# Swapping residues in a minibinder against a TfoX domain

The target was a TfoX N-terminal domain-containing protein.

Target sequence: MSMPRPDEEMKQFFAAVMPSDPHIHIRPMFGNLAGFINGNMFVGLYGQQIFIRLPEDERSRLVEQEGASLFSPMPGKPMKEYVTLPEQWRETPDTITTWIEQSLQWVSAMPEKIPAKKKPSTKKSKDV

Starting minibinder: SWLDNLSPKQEIEVIEFIGWLRAMIRQTADAYKAGEIDDEDVQNRLDFLAEAAKDFIDGIKASQ

The predicted pose of the binder on its target:
Amino acid sequence: MSMPRPDEEMKQFFAAVMPSDPHIHIRPMFGNLAGFINGNMFVGLYGQQIFIRLPEDERSRLVEQEGASLFSPMPGKPMKEYVTLPEQWRETPDTITTWIEQSLQWVSAMPEKIPAKKKPSTKKSKDV
Amino acid sequence: SWLDNLSPKQEIEVIEFIGWLRAMIRQTADAYKAGEIDDEDVQNRLDFLAEAAKDFIDGIKASQ
């Protein structure tokens, strides 16, 4: 049940590949890092892996053609809007930045979220 | 509601996801009580879990 944790070198690498946009908010959680734009999560560092949020066509392309994988913080249950970037891209960090920027652009068009601090705890929302 | 239309496999998935959420929330509460994290870290963890929950629910609904 415990989540992995990045070492300091990986945290420094993650900071170096992040876009310079001052509206990005990086928040630590469970020893990992997640990036938010207008209250919407779009990127993060999970152990030694970088994940991003993308529309389905781009996710499918990365998984099928570039060696990306699914992002599953709960083992066996991938988060469907997310993809884990290929580990070999650490050798080409500008590629990582380019894809984080694609995620940033797409997620920036989403409606702004009110931070959950003003809401009840993370009980699953009930939907019809 | 989506809870009324779960397949047997989806019922198991929901039970397992709820179990995972409970474990993550318990870890957070324990860490806070022990003084290991502050209010901001608690909020950060809850916000991440909320993103995971939304994604999970949306995925269940899409597969119904």

All structures, and the effect of every swap, were predicted by computation rather than measured.

## Round 1

With F17->W in helix 1, the binder was predicted to roughly match the starting design, which remained the template (the best design so far). Both rings rested on target M74. The pose shifted, but the larger indole found no additional partner.

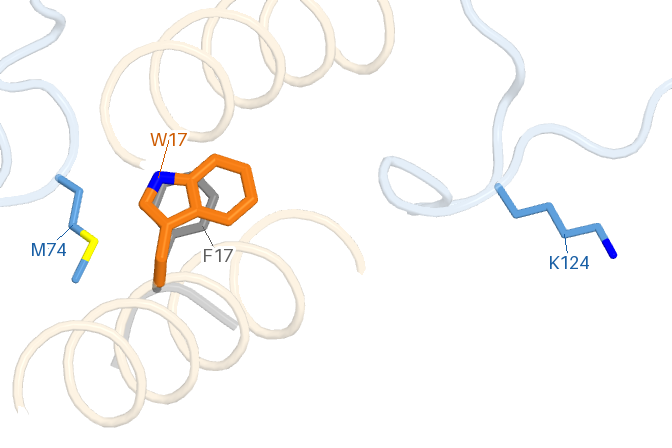
F17->W is shown with target M74 and K124, the old side chain in gray, the new in orange and target residues in blue. The close-ups each come from a single predicted structure, whose polar contacts are dashed; the description keeps to bonds found in a majority of the models.

## Round 2

Predicted binding, given M24->K in helix 1 and E36->K in the loop, rose, and both swaps entered the template. M24 had leaned on target M1 and F30. The lysine kept F30, reached target M3 in place of binder F48, and hydrogen-bonded to the M1 backbone. Position 36 had no lasting target contact either way, but the gain could not be assigned to one swap.

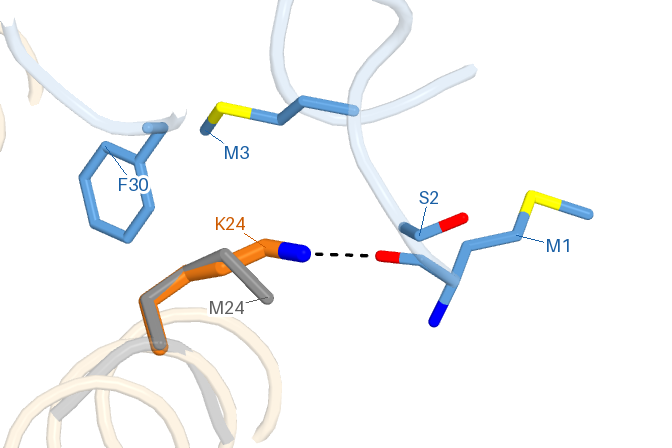
M24->K is shown with target M1, S2, M3 and F30.

## Round 3

Against the template, F48->Y with E51->K in helix 2 likely lost heavily on predicted binding. F48 had nestled among target M29, F30, M41, F71 and P73, while E51 had touched target M41 and salt-bridged target K113. The variant could not be placed reliably, so a buried hydroxyl and charge repulsion were only possible explanations.

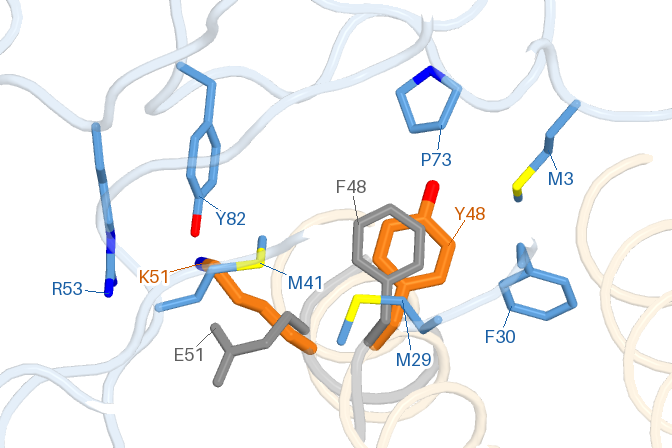
F48->Y and E51->K are overlaid on the template's pose, with target M29, F30, M41 and P73.

## Round 4

When E16->K in helix 1 accompanied F48->Y, the template was predicted to be the far better binder. Position 16 only grazed target M74 with either residue. Y48 kept target M29, F30 and M41 and added M3, but lost F71 and P73. That hydrophobic pocket may have accommodated a hydroxyl poorly, though tyrosine was never tried alone.

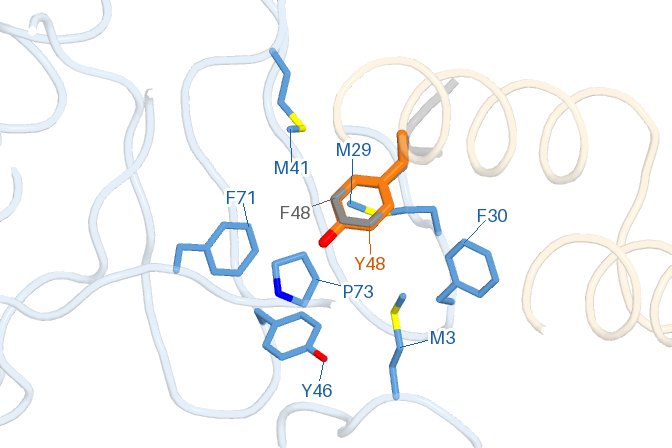
F48->Y is shown among target M29, F30, M41, F71 and P73.

## Round 5

Given D47->N in helix 2, modelled binding dropped sharply. D47 had lain against target R27 in a salt bridge. The similarly sized but neutral asparagine held no stable contact, and binder N44 also lost its hydrogen bond to R27. The negative charge apparently held this polar cluster together.

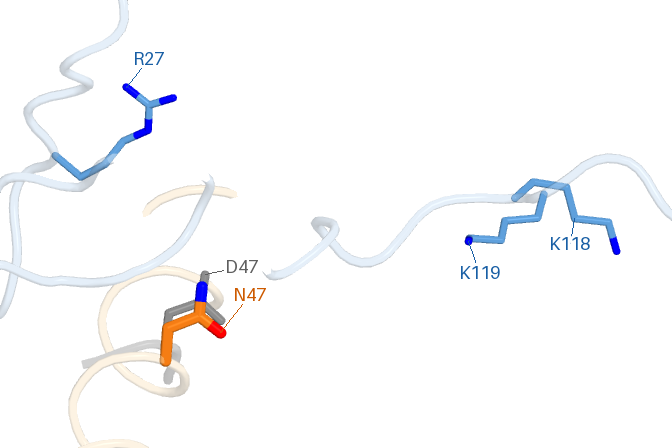
D47->N is shown with target R27, K118 and K119.

## Round 6

Against the template, R45->M in helix 2 was a predicted loser by a wide margin. Arginine had lain along target M29 and F30, whereas methionine touched M3 and M29. Target F30 traded binder K24 and F48 for A31, I37 and D41, and binder N44 lost its hydrogen bond to target R27. The new contacts seemingly did not repay those losses.

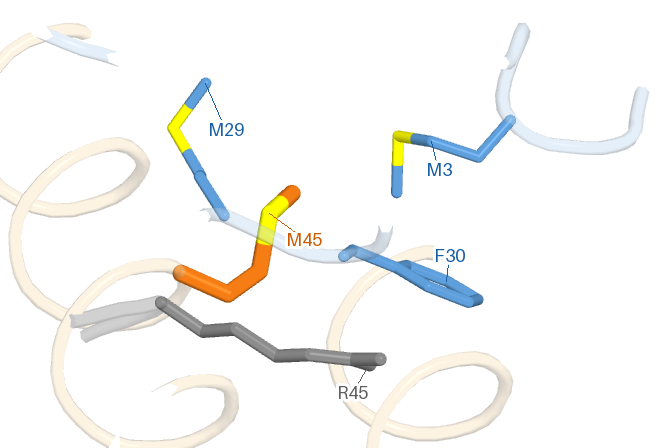
R45->M is shown with target M3, M29 and F30.

## Round 7

With W20->M in helix 1, the template was expected to remain the better binder. Tryptophan had spanned target M3, P73 and M74, while methionine met M74, P75 and K77. Elsewhere, target R27 left binder N44 and D47 for E40. A flexible chain seemed a poor substitute for the broad ring.

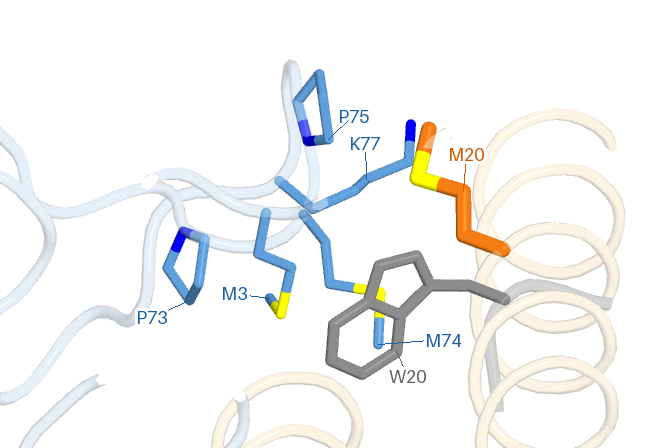
W20->M is shown with target M3, P73, M74, P75 and K77.

## Round 8

Predicted binding, given N44->E and F56->R in helix 2, fell steeply, and no trustworthy pose emerged. N44 had hydrogen-bonded to target R27 and the backbone of target P28, while F56 had no persistent contact in this template. Losing the amide's hydrogen-bond donor may have mattered, but the two swaps were not separated.

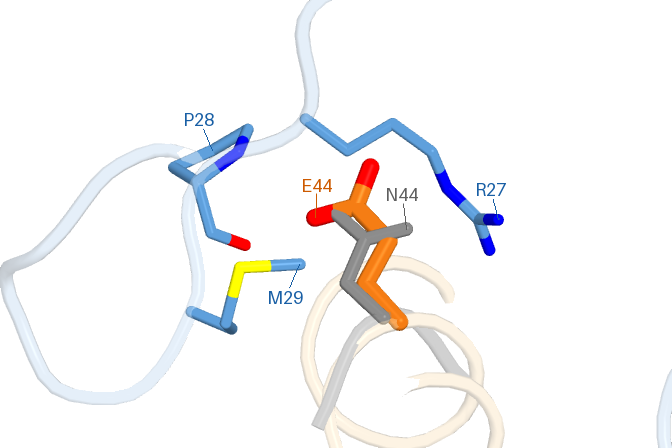
N44->E is overlaid on the template's pose, with target R27, P28 and M29.

## Round 9

Against the template, K24->L with D55->I in helix 2 likely lost badly on computed binding. Leucine still touched target M1, M3 and F30, and isoleucine lay along target M79 through Y82. Neither side chain could keep its predecessor's hydrogen bonds to the target backbone, at M1 for K24 and at K80 and E81 for D55. Nonpolar contact apparently did not compensate, even with the charge clash between D55 and target E81 removed.

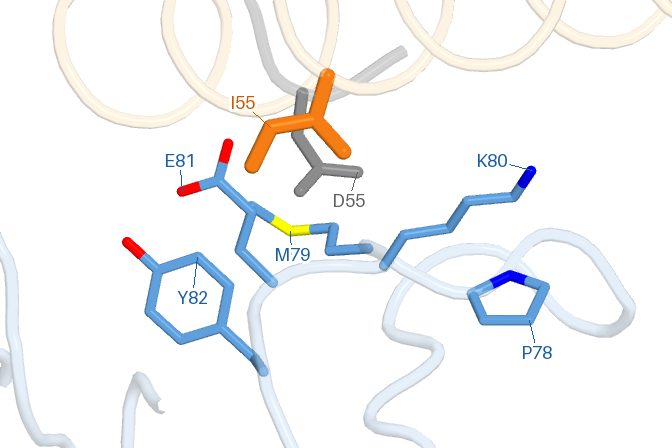
D55->I is shown with target M79, K80, E81 and Y82.

## Round 10

With L46->I in helix 2, the template was about matched in predicted binding, and it stayed. Leucine had touched target K119, and isoleucine made no consistent contact, suggesting that this touch was worth little.

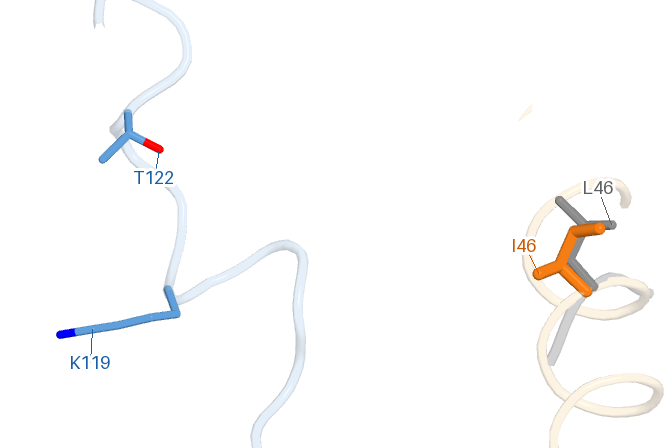
L46->I is shown with target K119 and T122.

## Round 11

Given K24->E and L49->I, expected binding dropped a long way. Both original residues had pressed on target F30, from helices 1 and 2 respectively, and K24 had also hydrogen-bonded to the target's M1 backbone. A carboxylate could not donate that bond, but without a dependable pose the cause remained uncertain.

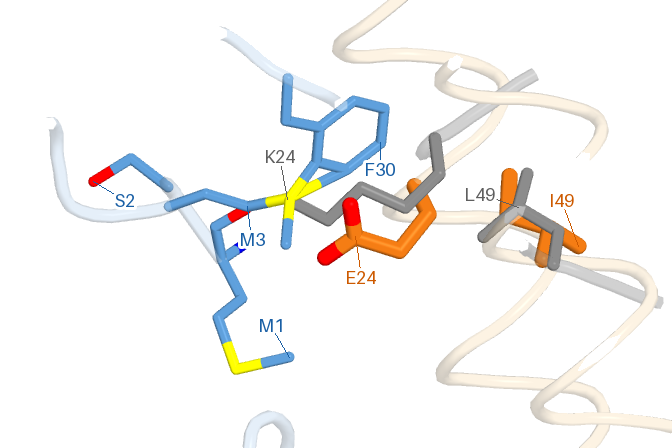
K24->E and L49->I are shown with target M1, M3 and F30.

## Round 12

Against the template, L46->Y with L49->I likely lost on modelled binding. The binder's new tyrosine gave up target K119, I49 kept target F30, and binder F48 picked up target M3. These small changes did not explain the loss, since giving up K119 had cost little in round 10.

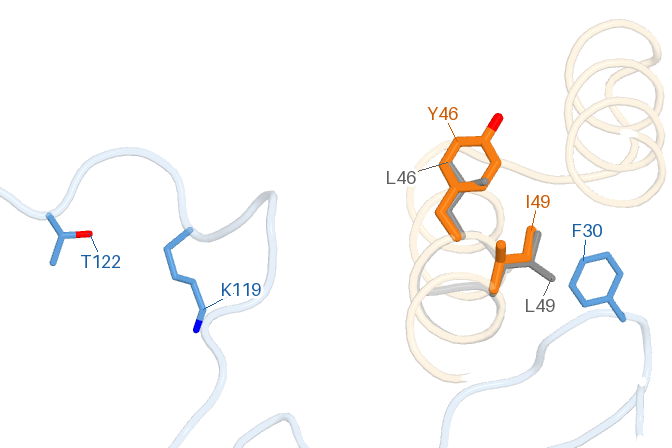
L46->Y and L49->I are shown with target F30, K119 and T122.

## Round 13

Once W20->F went in, the template was predicted to be much the stronger binder. Of tryptophan's target partners M3, P73 and M74, phenylalanine retained only M74. Together with the methionine result, this suggested that the indole's reach mattered, beyond simply being hydrophobic or aromatic.

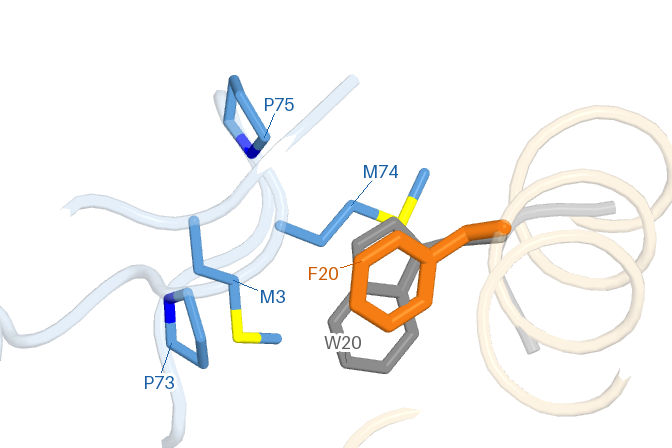
W20->F is shown with target M3, P73, M74 and P75.

## Round 14

Computed binding, given K24->R and F56->H, dropped. Arginine kept target F30 but lost M3 and the M1 backbone bond, so it did not reproduce lysine's contacts despite sharing its charge. H56 touched target K77, and binder D58 came near the similarly charged target E81. Either swap could have been responsible.

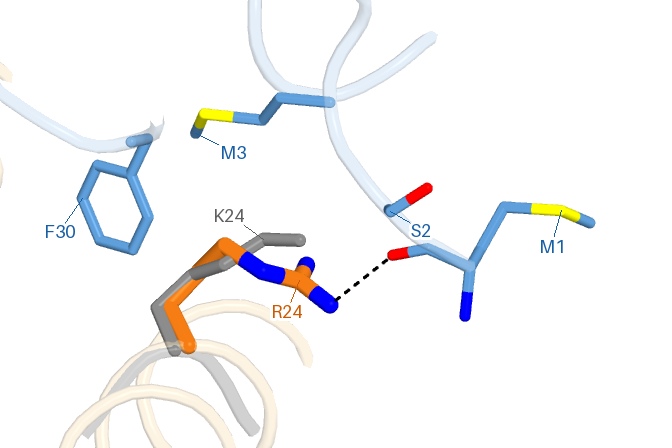
K24->R is shown with target M1, S2, M3 and F30.

## Round 15

Against the template, N44->R was predicted to lose heavily, and the variant had no reliable placement. A compact amide bonded to target R27 and the P28 backbone had become a long cation. Crowding and repulsion from R27 were plausible causes.

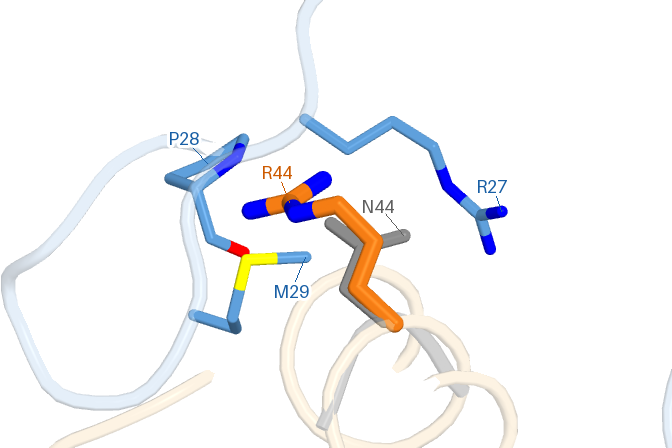
N44->R is overlaid on the template's pose, with target R27, P28 and M29.

## Round 16

With R45->D, the template was outperformed in predicted binding, and the variant replaced it. Arginine had touched target M29 and F30, while aspartate kept only F30, and the pose shifted. Binder Q27 gained target M3 and a hydrogen bond to the F30 backbone, and binder I37 met target P28. K24 exchanged its bond to target M1 for one to target Y46.

Target R27 now salt-bridged binder D38 and D41, leaving N44 against target F36 and D47 paired with target K113. The benefit probably came from this reseating more than from the aspartate's own contact.

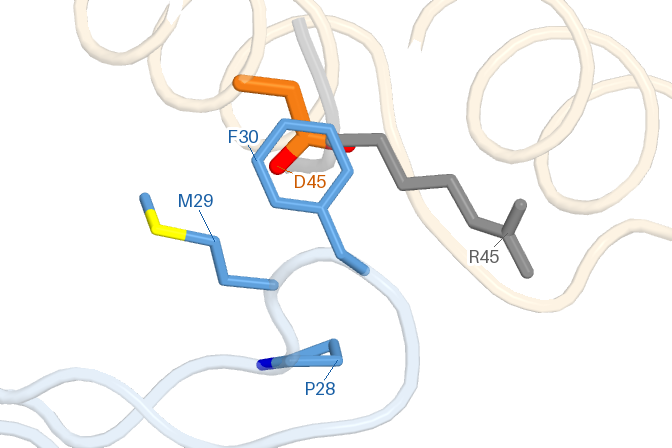
R45->D is shown with target P28, M29 and F30.

## Round 17

Given D45->I, predicted binding fell far below the new template's. Isoleucine added target M29 to F30, but the pose moved again. Binder K24 and Q27 gave up their respective packing and hydrogen bond with target F30, bonding instead to the target backbone at M1 and M3. As with methionine, a hydrophobic residue here seemed to disturb the arrangement around F30.

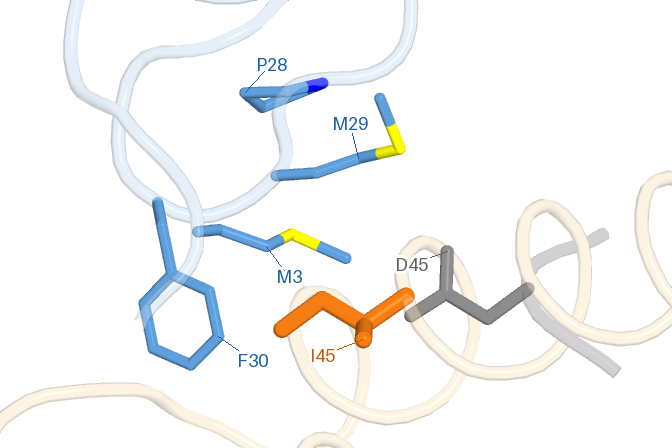
D45->I is shown with target M3, P28, M29 and F30.

## Round 18

Against the template, the reversion K24->M likely tied on predicted binding, so lysine stayed. Methionine kept target F30 and replaced the hydrogen bond to target Y46 with packing against target M3, while binder Q27 lost its bond to the F30 backbone. In this pose, lysine's charge appeared dispensable.

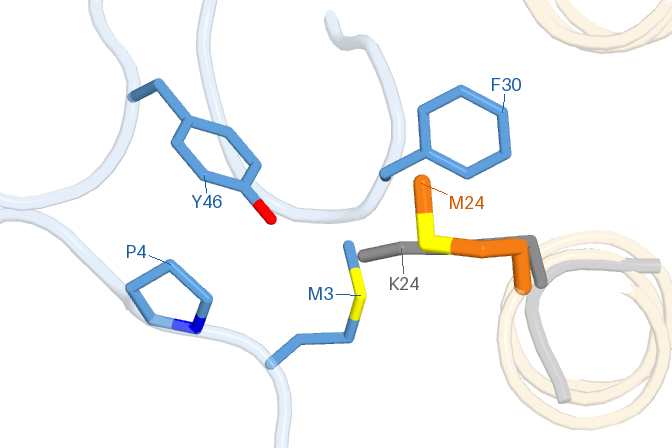
K24->M is shown with target M3, P4, F30 and Y46.

## What this target wanted from a binder

The best design carried M24->K, E36->K and R45->D and was predicted to bind far better than the start.

Final sequence: SWLDNLSPKQEIEVIEFIGWLRAKIRQTADAYKAGKIDDEDVQNDLDFLAEAAKDFIDGIKASQ

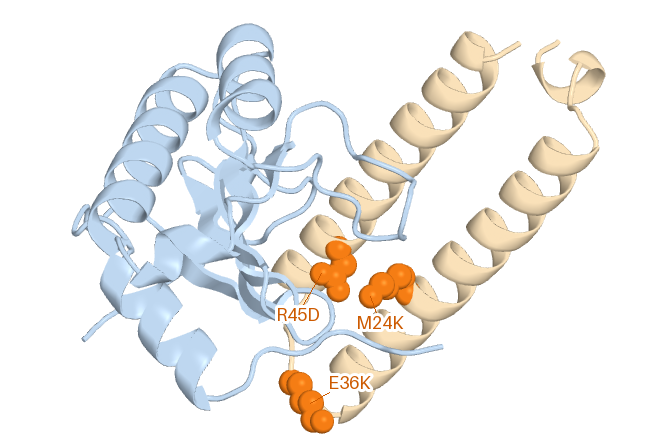
The final complex is shown with the target in pale blue, the binder in pale orange and the side chains from M24->K, E36->K and R45->D as orange spheres.

The predictions favored two aromatic anchors on the binder: tryptophan at 20, across target P73 and M74, and phenylalanine at 48, among target M29, F30, M41, F71, P73 and M79. Smaller residues at 20 fared worse, as did both pairs containing Y48. Around target F30, they favored aspartate at binder position 45, lysine or methionine at 24, and leucine at 49, though that leucine was only changed in pairs.

At the polar edges, the favored design offered acidic side chains to the target's basic ones: binder D38 and D41 to R27, D47 to K113, E13 to K77 and D58 to K80. Binder D55 also hydrogen-bonded to the K80 backbone. Of these, only D47 was swapped alone, and that was before the pose changed. Besides shrinking W20, the single swaps that the predictions most clearly disfavored were neutralizing D47, putting arginine at 44 and making position 45 hydrophobic.